Client: The target is a YbgC/FadM family acyl-CoA thioesterase from Hyphomicrobiales, or possibly one domain of it, and I have a 63-residue minibinder against it.

Target sequence: MSVRVYYEDTDLAGIVYHANYLKFMERARTETLRAYGITQTEQAKDDVYLSVVAMDIAFKAPARIDDLLTVEAVPVSTTGVRGTIAQRVLLGERELCTAMVTVVCMNAKGRPVRMPQVVRDLFASTEG

Starting binder: HEFEFVVDLRFGPFLPVRLRFNEEEFERFLRQVERAGGYQRAFSPVFGDLELPSVSVRKERAR

What does the site look like?

Consultant: The target offers a strand, V52 to F59, followed by a loop through P62. Beside these lie another loop, D11 to Y17, and a helix carrying H18, A19, L22 and K23. The binder pairs its second strand with the target's strand and lays two helices over the rest. All structures and outcomes here are computed, with binding judged from a modelled interface rather than measured.

Client: What does the binder variant L19→N + F47→L do?

Consultant: Predicted binding is greatly reduced. Binder L19 rests on target I57 and F59, and binder F47 on target L22. The variant has no reliable pose, so its contacts are unknown. Making one greasy contact polar while shrinking another plausibly undermines the fit, but their shares cannot be separated.

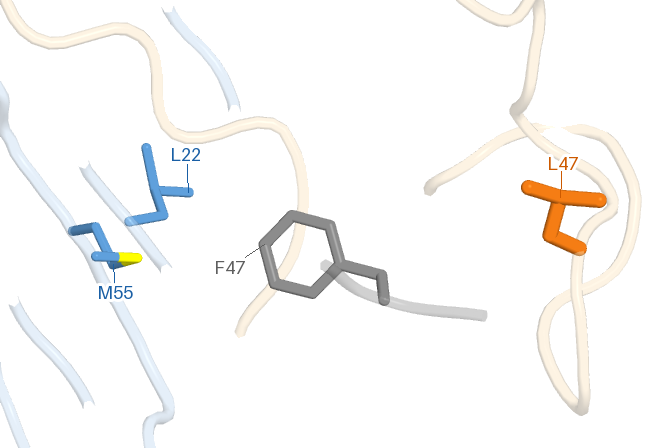
F47→L, overlaid on the earlier pose near target L22 and M55, with the old side chain gray, the new one orange and target residues blue. Here and below, any dashes link polar atoms that lie close in one sampled model; the text goes by what most predictions agree on, which may be fewer bonds.

Client: And R18→F + F29→Q?

Consultant: This variant is strongly disfavored by the calculation. Binder R18 pairs its backbone with target M55 and I57 and lies against D56, while binder F29 touches target H18. No dependable pose emerges. Losing the positive charge beside an aspartate, or the ring against a histidine, could be responsible.

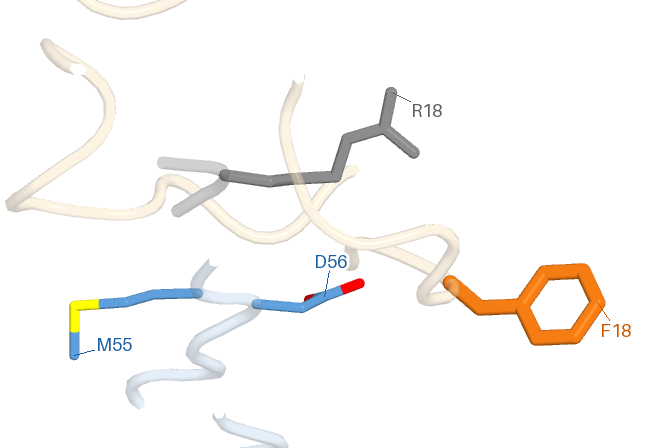
R18→F, overlaid on the earlier pose near target M55 and D56.

Client: What about R28→Q + R35→Y in the first helix?

Consultant: Predicted binding is essentially unchanged, so the starting design stays the current lead. Glutamine keeps the contact with target I15, losing both the touch on P62 and an unfavorable closeness to R64. Tyrosine covers target L12 as arginine does. Neither position appears to need its charge.

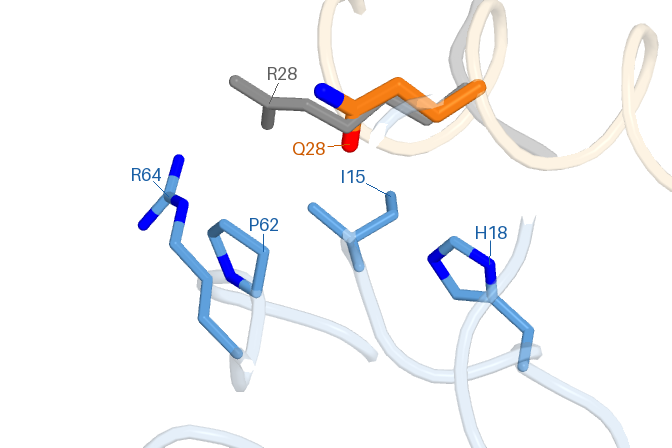
R28→Q beside target I15, H18, P62 and R64.

Client: How does F43→V fare?

Consultant: Computed binding goes down sharply. In the second helix, phenylalanine sits against target A19, which valine only grazes. Binder Q32 also loses its packing on target D11 and its hydrogen bond to the V16 backbone. A large side chain is probably needed to reach so small a partner and steady the neighboring contacts.

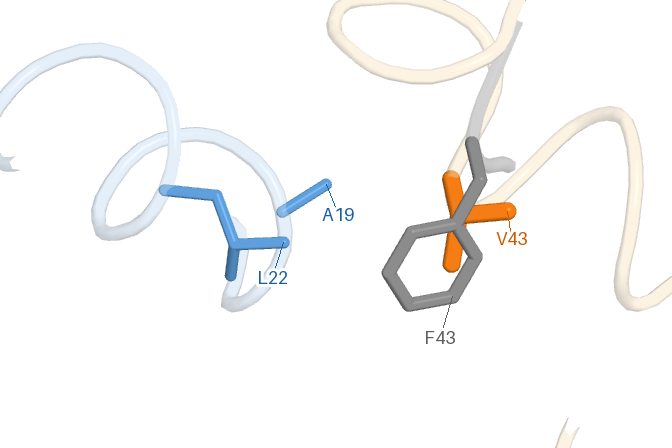
F43→V beside target A19 and L22.

Client: L19→V + Q32→H?

Consultant: The variant is predicted to bind more weakly. Valine keeps target F59 but falls short of I57. Histidine retains target D11 and Y17, but lacks glutamine's hydrogen bonds to the H18 side chain and the V16 and H18 backbone. Binder R35 also leaves target L12. Either mutation could account for the decline.

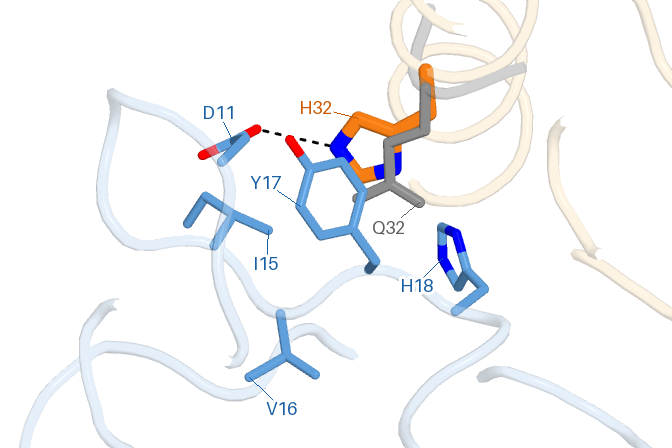
Q32→H among target D11, I15, V16, Y17 and H18.

Client: What happens with P16→L + S44→A?

Consultant: Predicted binding is improved, and this becomes the current lead. Proline touches target A54 and pairs with the M55 backbone. Leucine gives up A54 but pairs with both V53 and M55, since it has the backbone NH that proline lacks. Binder R20 also gains packing on target D56. Position 44 makes no lasting target contact either way, so longer strand pairing is the likelier cause, though it is not isolated.

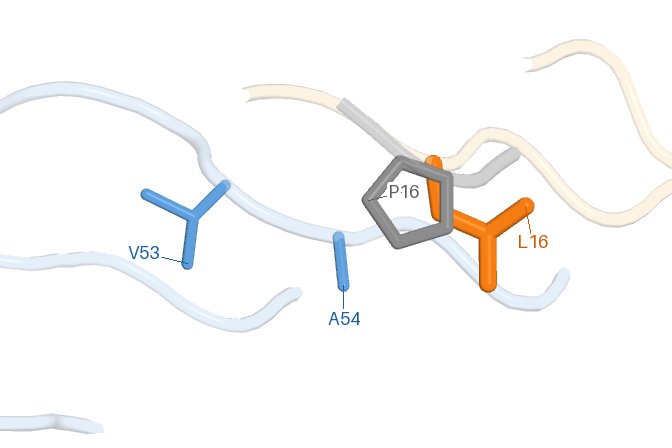
P16→L beside target V53 and A54.

Client: And R20→A on that design?

Consultant: It is predicted to bind worse. Alanine preserves the backbone bonds to target I57 and F59 and the contact with A58, but the salt bridge and packing with D56 disappear. Binder R63 loses its bridge to D56 too, and binder F43 leaves target L22. Charge pairing here seems to add something beyond the backbone bonds.

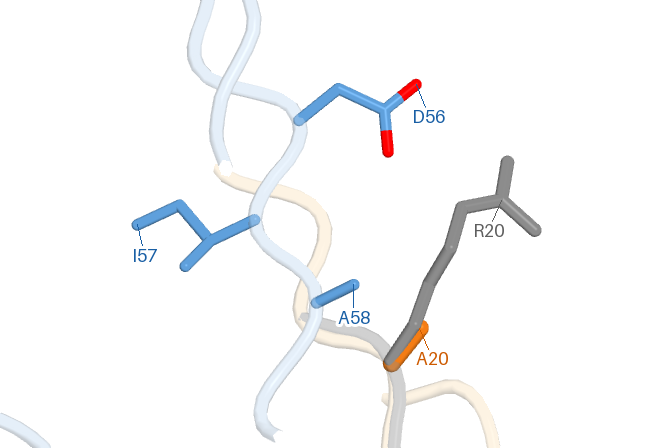
R20→A beside target D56, I57 and A58.

Client: What does R28→I do?

Consultant: Computed binding stays about level, and the mutation is not kept. Isoleucine holds target I15, trades P62 for H18 and removes the like charge near R64. Binder Q32 gains a bond to the target I15 backbone. Removing that repulsion is apparently not enough for a net gain.

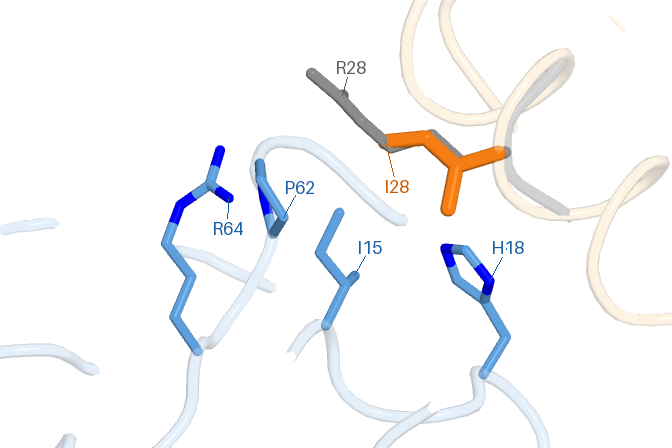
R28→I beside target I15, H18, P62 and R64.

Client: How about F14→N + R28→H?

Consultant: The calculation favors this pair, making it the current lead. At loop position 14, asparagine only skims target V52 and V53, as phenylalanine does. Histidine keeps target I15 and drops the P62 contact and the repulsion with R64, while binder R63 loses its bridge to target D56. Other replacements at 28 relieve that repulsion without benefit, so the contacts leave this gain unexplained.

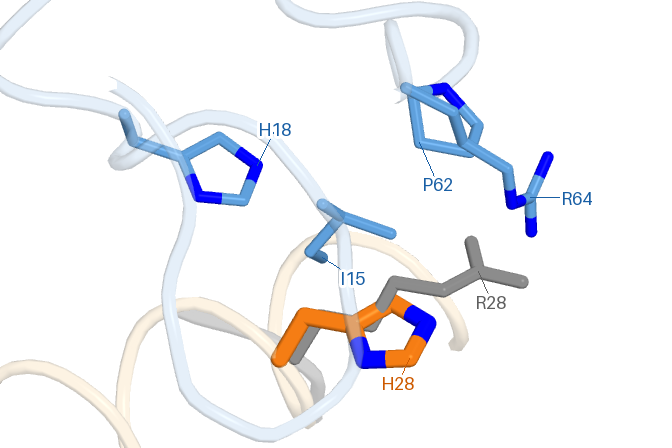
R28→H beside target I15, H18, P62 and R64.

Client: L16→I + R18→E?

Consultant: Predicted binding is reduced. Both positions keep their backbone bonds to the target strand, but glutamate puts a negative charge beside target D56. That repulsion is the likelier cause, although isoleucine may contribute.

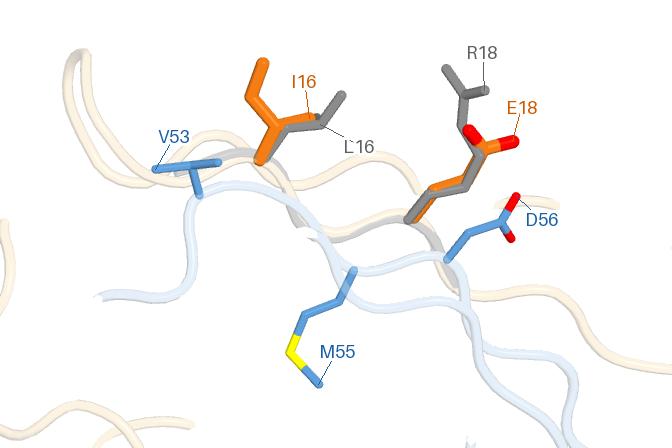
L16→I + R18→E along target V53, M55 and D56.

Client: What about N22→P, in the loop after that strand?

Consultant: Predicted binding is about the same, and the current lead stands. Asparagine's hydrogen bond to the target K60 backbone gives way to a faint brush with F59 and K60. Binder E25 loses target F59, and binder Q32 its bond to target V16. These contacts appear dispensable here.

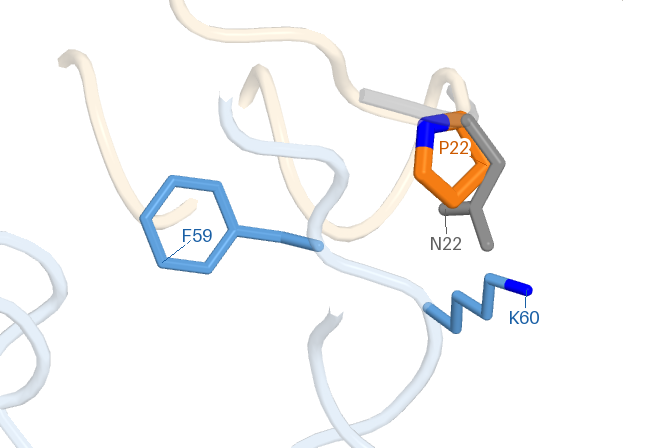
N22→P beside target F59 and K60.

Client: And L15→F + L19→V?

Consultant: Computed binding goes down. Phenylalanine adds target A54 to the V52 and V53 that leucine covers, while valine again keeps F59 and misses I57. Binder E25 gains target K60, and binder Q32 loses its bond to target V16. Both variants with valine at 19 decline, suggesting that reaching I57 matters.

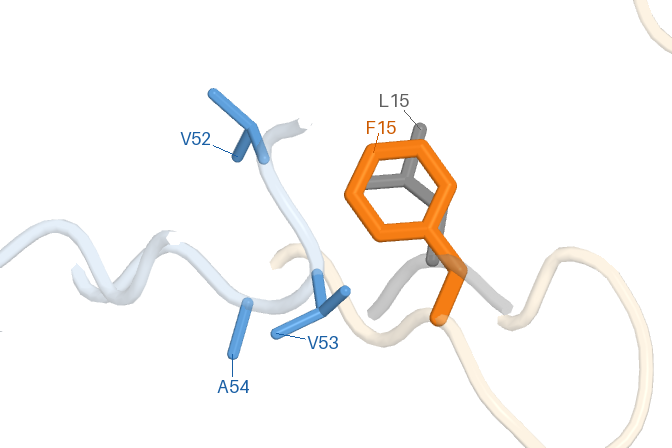
L15→F against target V52, V53 and A54.

Client: What does P53→L do, in the binder's third strand?

Consultant: It is predicted to bind more tightly and becomes the current lead. Neither residue has a persistent target contact, so the interface offers no explanation. Leucine generally suits a strand better than proline and may support the binder's own fold.

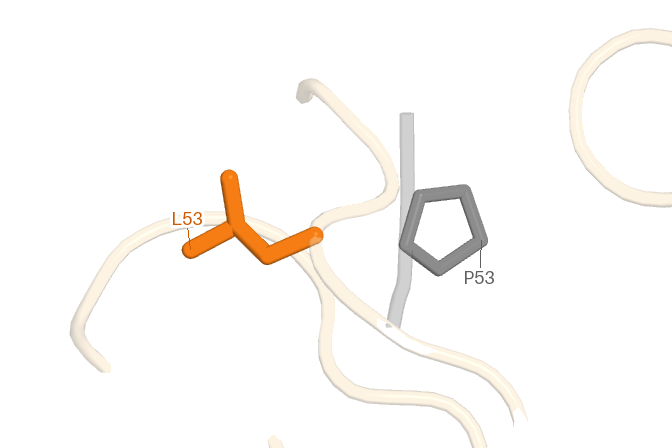
P53→L, with no target residue close enough to be drawn.

Client: Q32→E?

Consultant: Predicted binding is effectively unchanged, so glutamine stays. Glutamate keeps target Y17 and the hydrogen bonds to H18, but loses D11 and the V16 backbone, consistent with a negative group that cannot donate a hydrogen bond. Binder R35 leaves target L12, while binder F43 gains target L22. The bonds to H18 may be the more important ones.

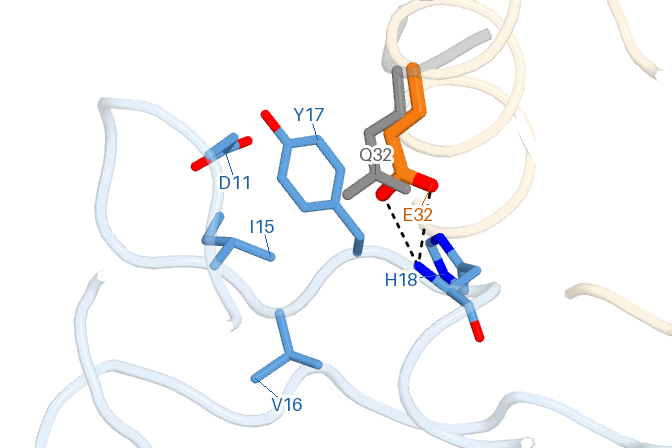
Q32→E among target D11, I15, V16, Y17 and H18.

Client: How does N14→F + E25→F fare?

Consultant: It is disfavored by the calculation. The restored F14 touches target M106. Like glutamate, F25 lies on target F59, A61 and P62, and it adds K60, but it can only pack against H18 where glutamate hydrogen-bonds. Binder N22 loses its bond to target K60, while binder F43 gains target L22. Added packing may not repay the lost polar contacts, or reverting position 14 may be the cost.

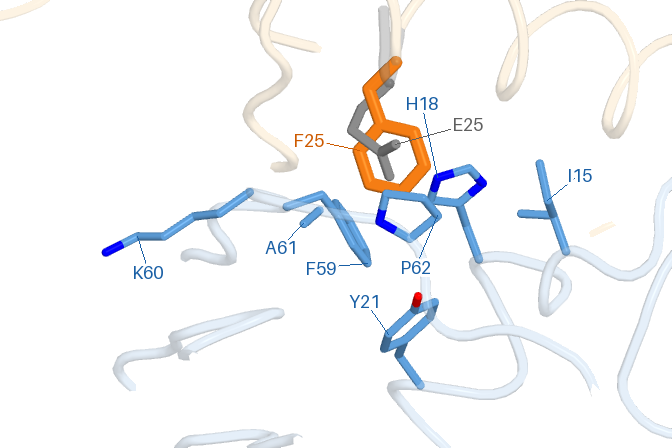
E25→F among target I15, H18, Y21 and F59 to P62.

Client: And L16→P + V46→D?

Consultant: This variant is predicted to bind worse. Proline regains target A54 but forfeits the backbone bond to V53. Valine at 46 covers target A19, L22 and K23, whereas aspartate keeps only L22, which binder F43 now also touches. Shorter strand pairing and a charge on a greasy patch could both hurt.

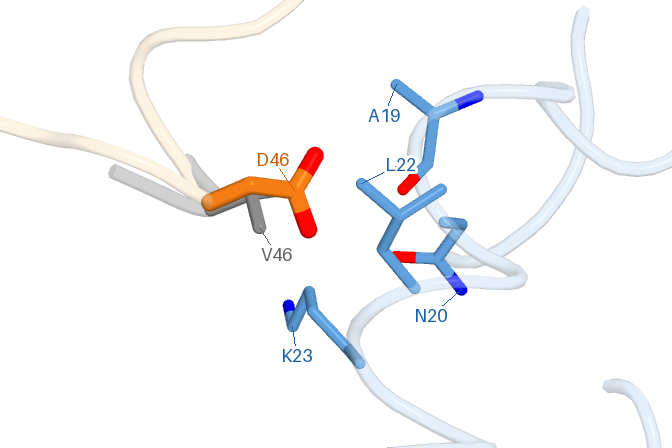
V46→D beside target A19, N20, L22 and K23.

Client: What about R18→K + L19→W?

Consultant: Predicted binding is reduced. Lysine keeps arginine's contacts and charge. Tryptophan holds target I57 but leaves F59 for H18 and L22. Binder E25 loses its hydrogen bond to target H18, and binder F43 gains target L22. The bulky ring is the likelier culprit, though it is not tested alone.

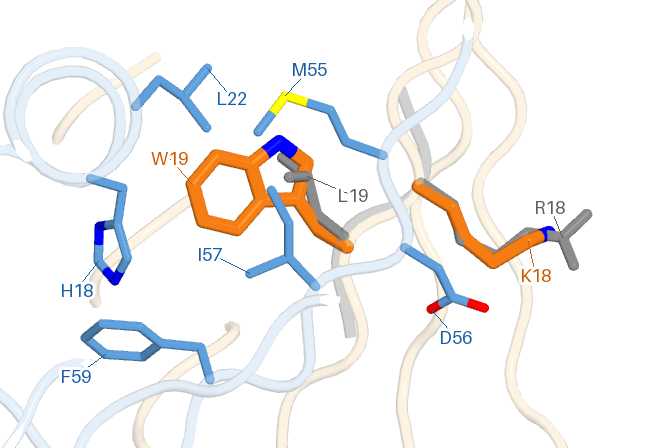
R18→K + L19→W among target H18, L22, M55, D56, I57 and F59.

Client: Which design comes out best overall?

Consultant: The one carrying F14→N + P16→L + R28→H + S44→A + P53→L. It is predicted to bind far better than the start, with a confidently modelled interface.

Final binder: HEFEFVVDLRFGPNLLVRLRFNEEEFEHFLRQVERAGGYQRAFAPVFGDLELLSVSVRKERAR

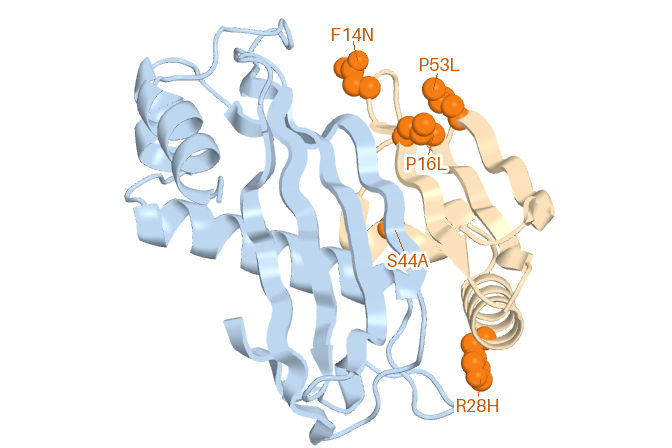
The final complex, with the target pale blue, the binder pale orange and side chains that differ from the start as orange spheres.

Client: So what does this target want from a binder?

Consultant: The predictions favor a strand pairing with target V53, M55, I57 and F59 through binder positions 16, 18 and 20, with leucine rather than proline at 16. Target D56 calls for positive neighbors, most clearly binder R20 and probably R18. Binder L19 spans target I57 and F59, and every variant making it smaller, polar or bulkier is disfavored, though always alongside another mutation.

Over the target's helix, the calculation favors a large hydrophobic residue at binder 43, and probably nonpolar ones at 29, 46 and 47. Target H18 appears to prefer hydrogen-bonding partners at binder 25 and 32. Binder positions 22, 28 and 35 look tolerant, and leucine is favored over proline at 53, away from the interface. The predictions argue against shrinking F43 or stripping R20 and, less certainly, against acidic residues facing target D56 or the A19 and L22 patch.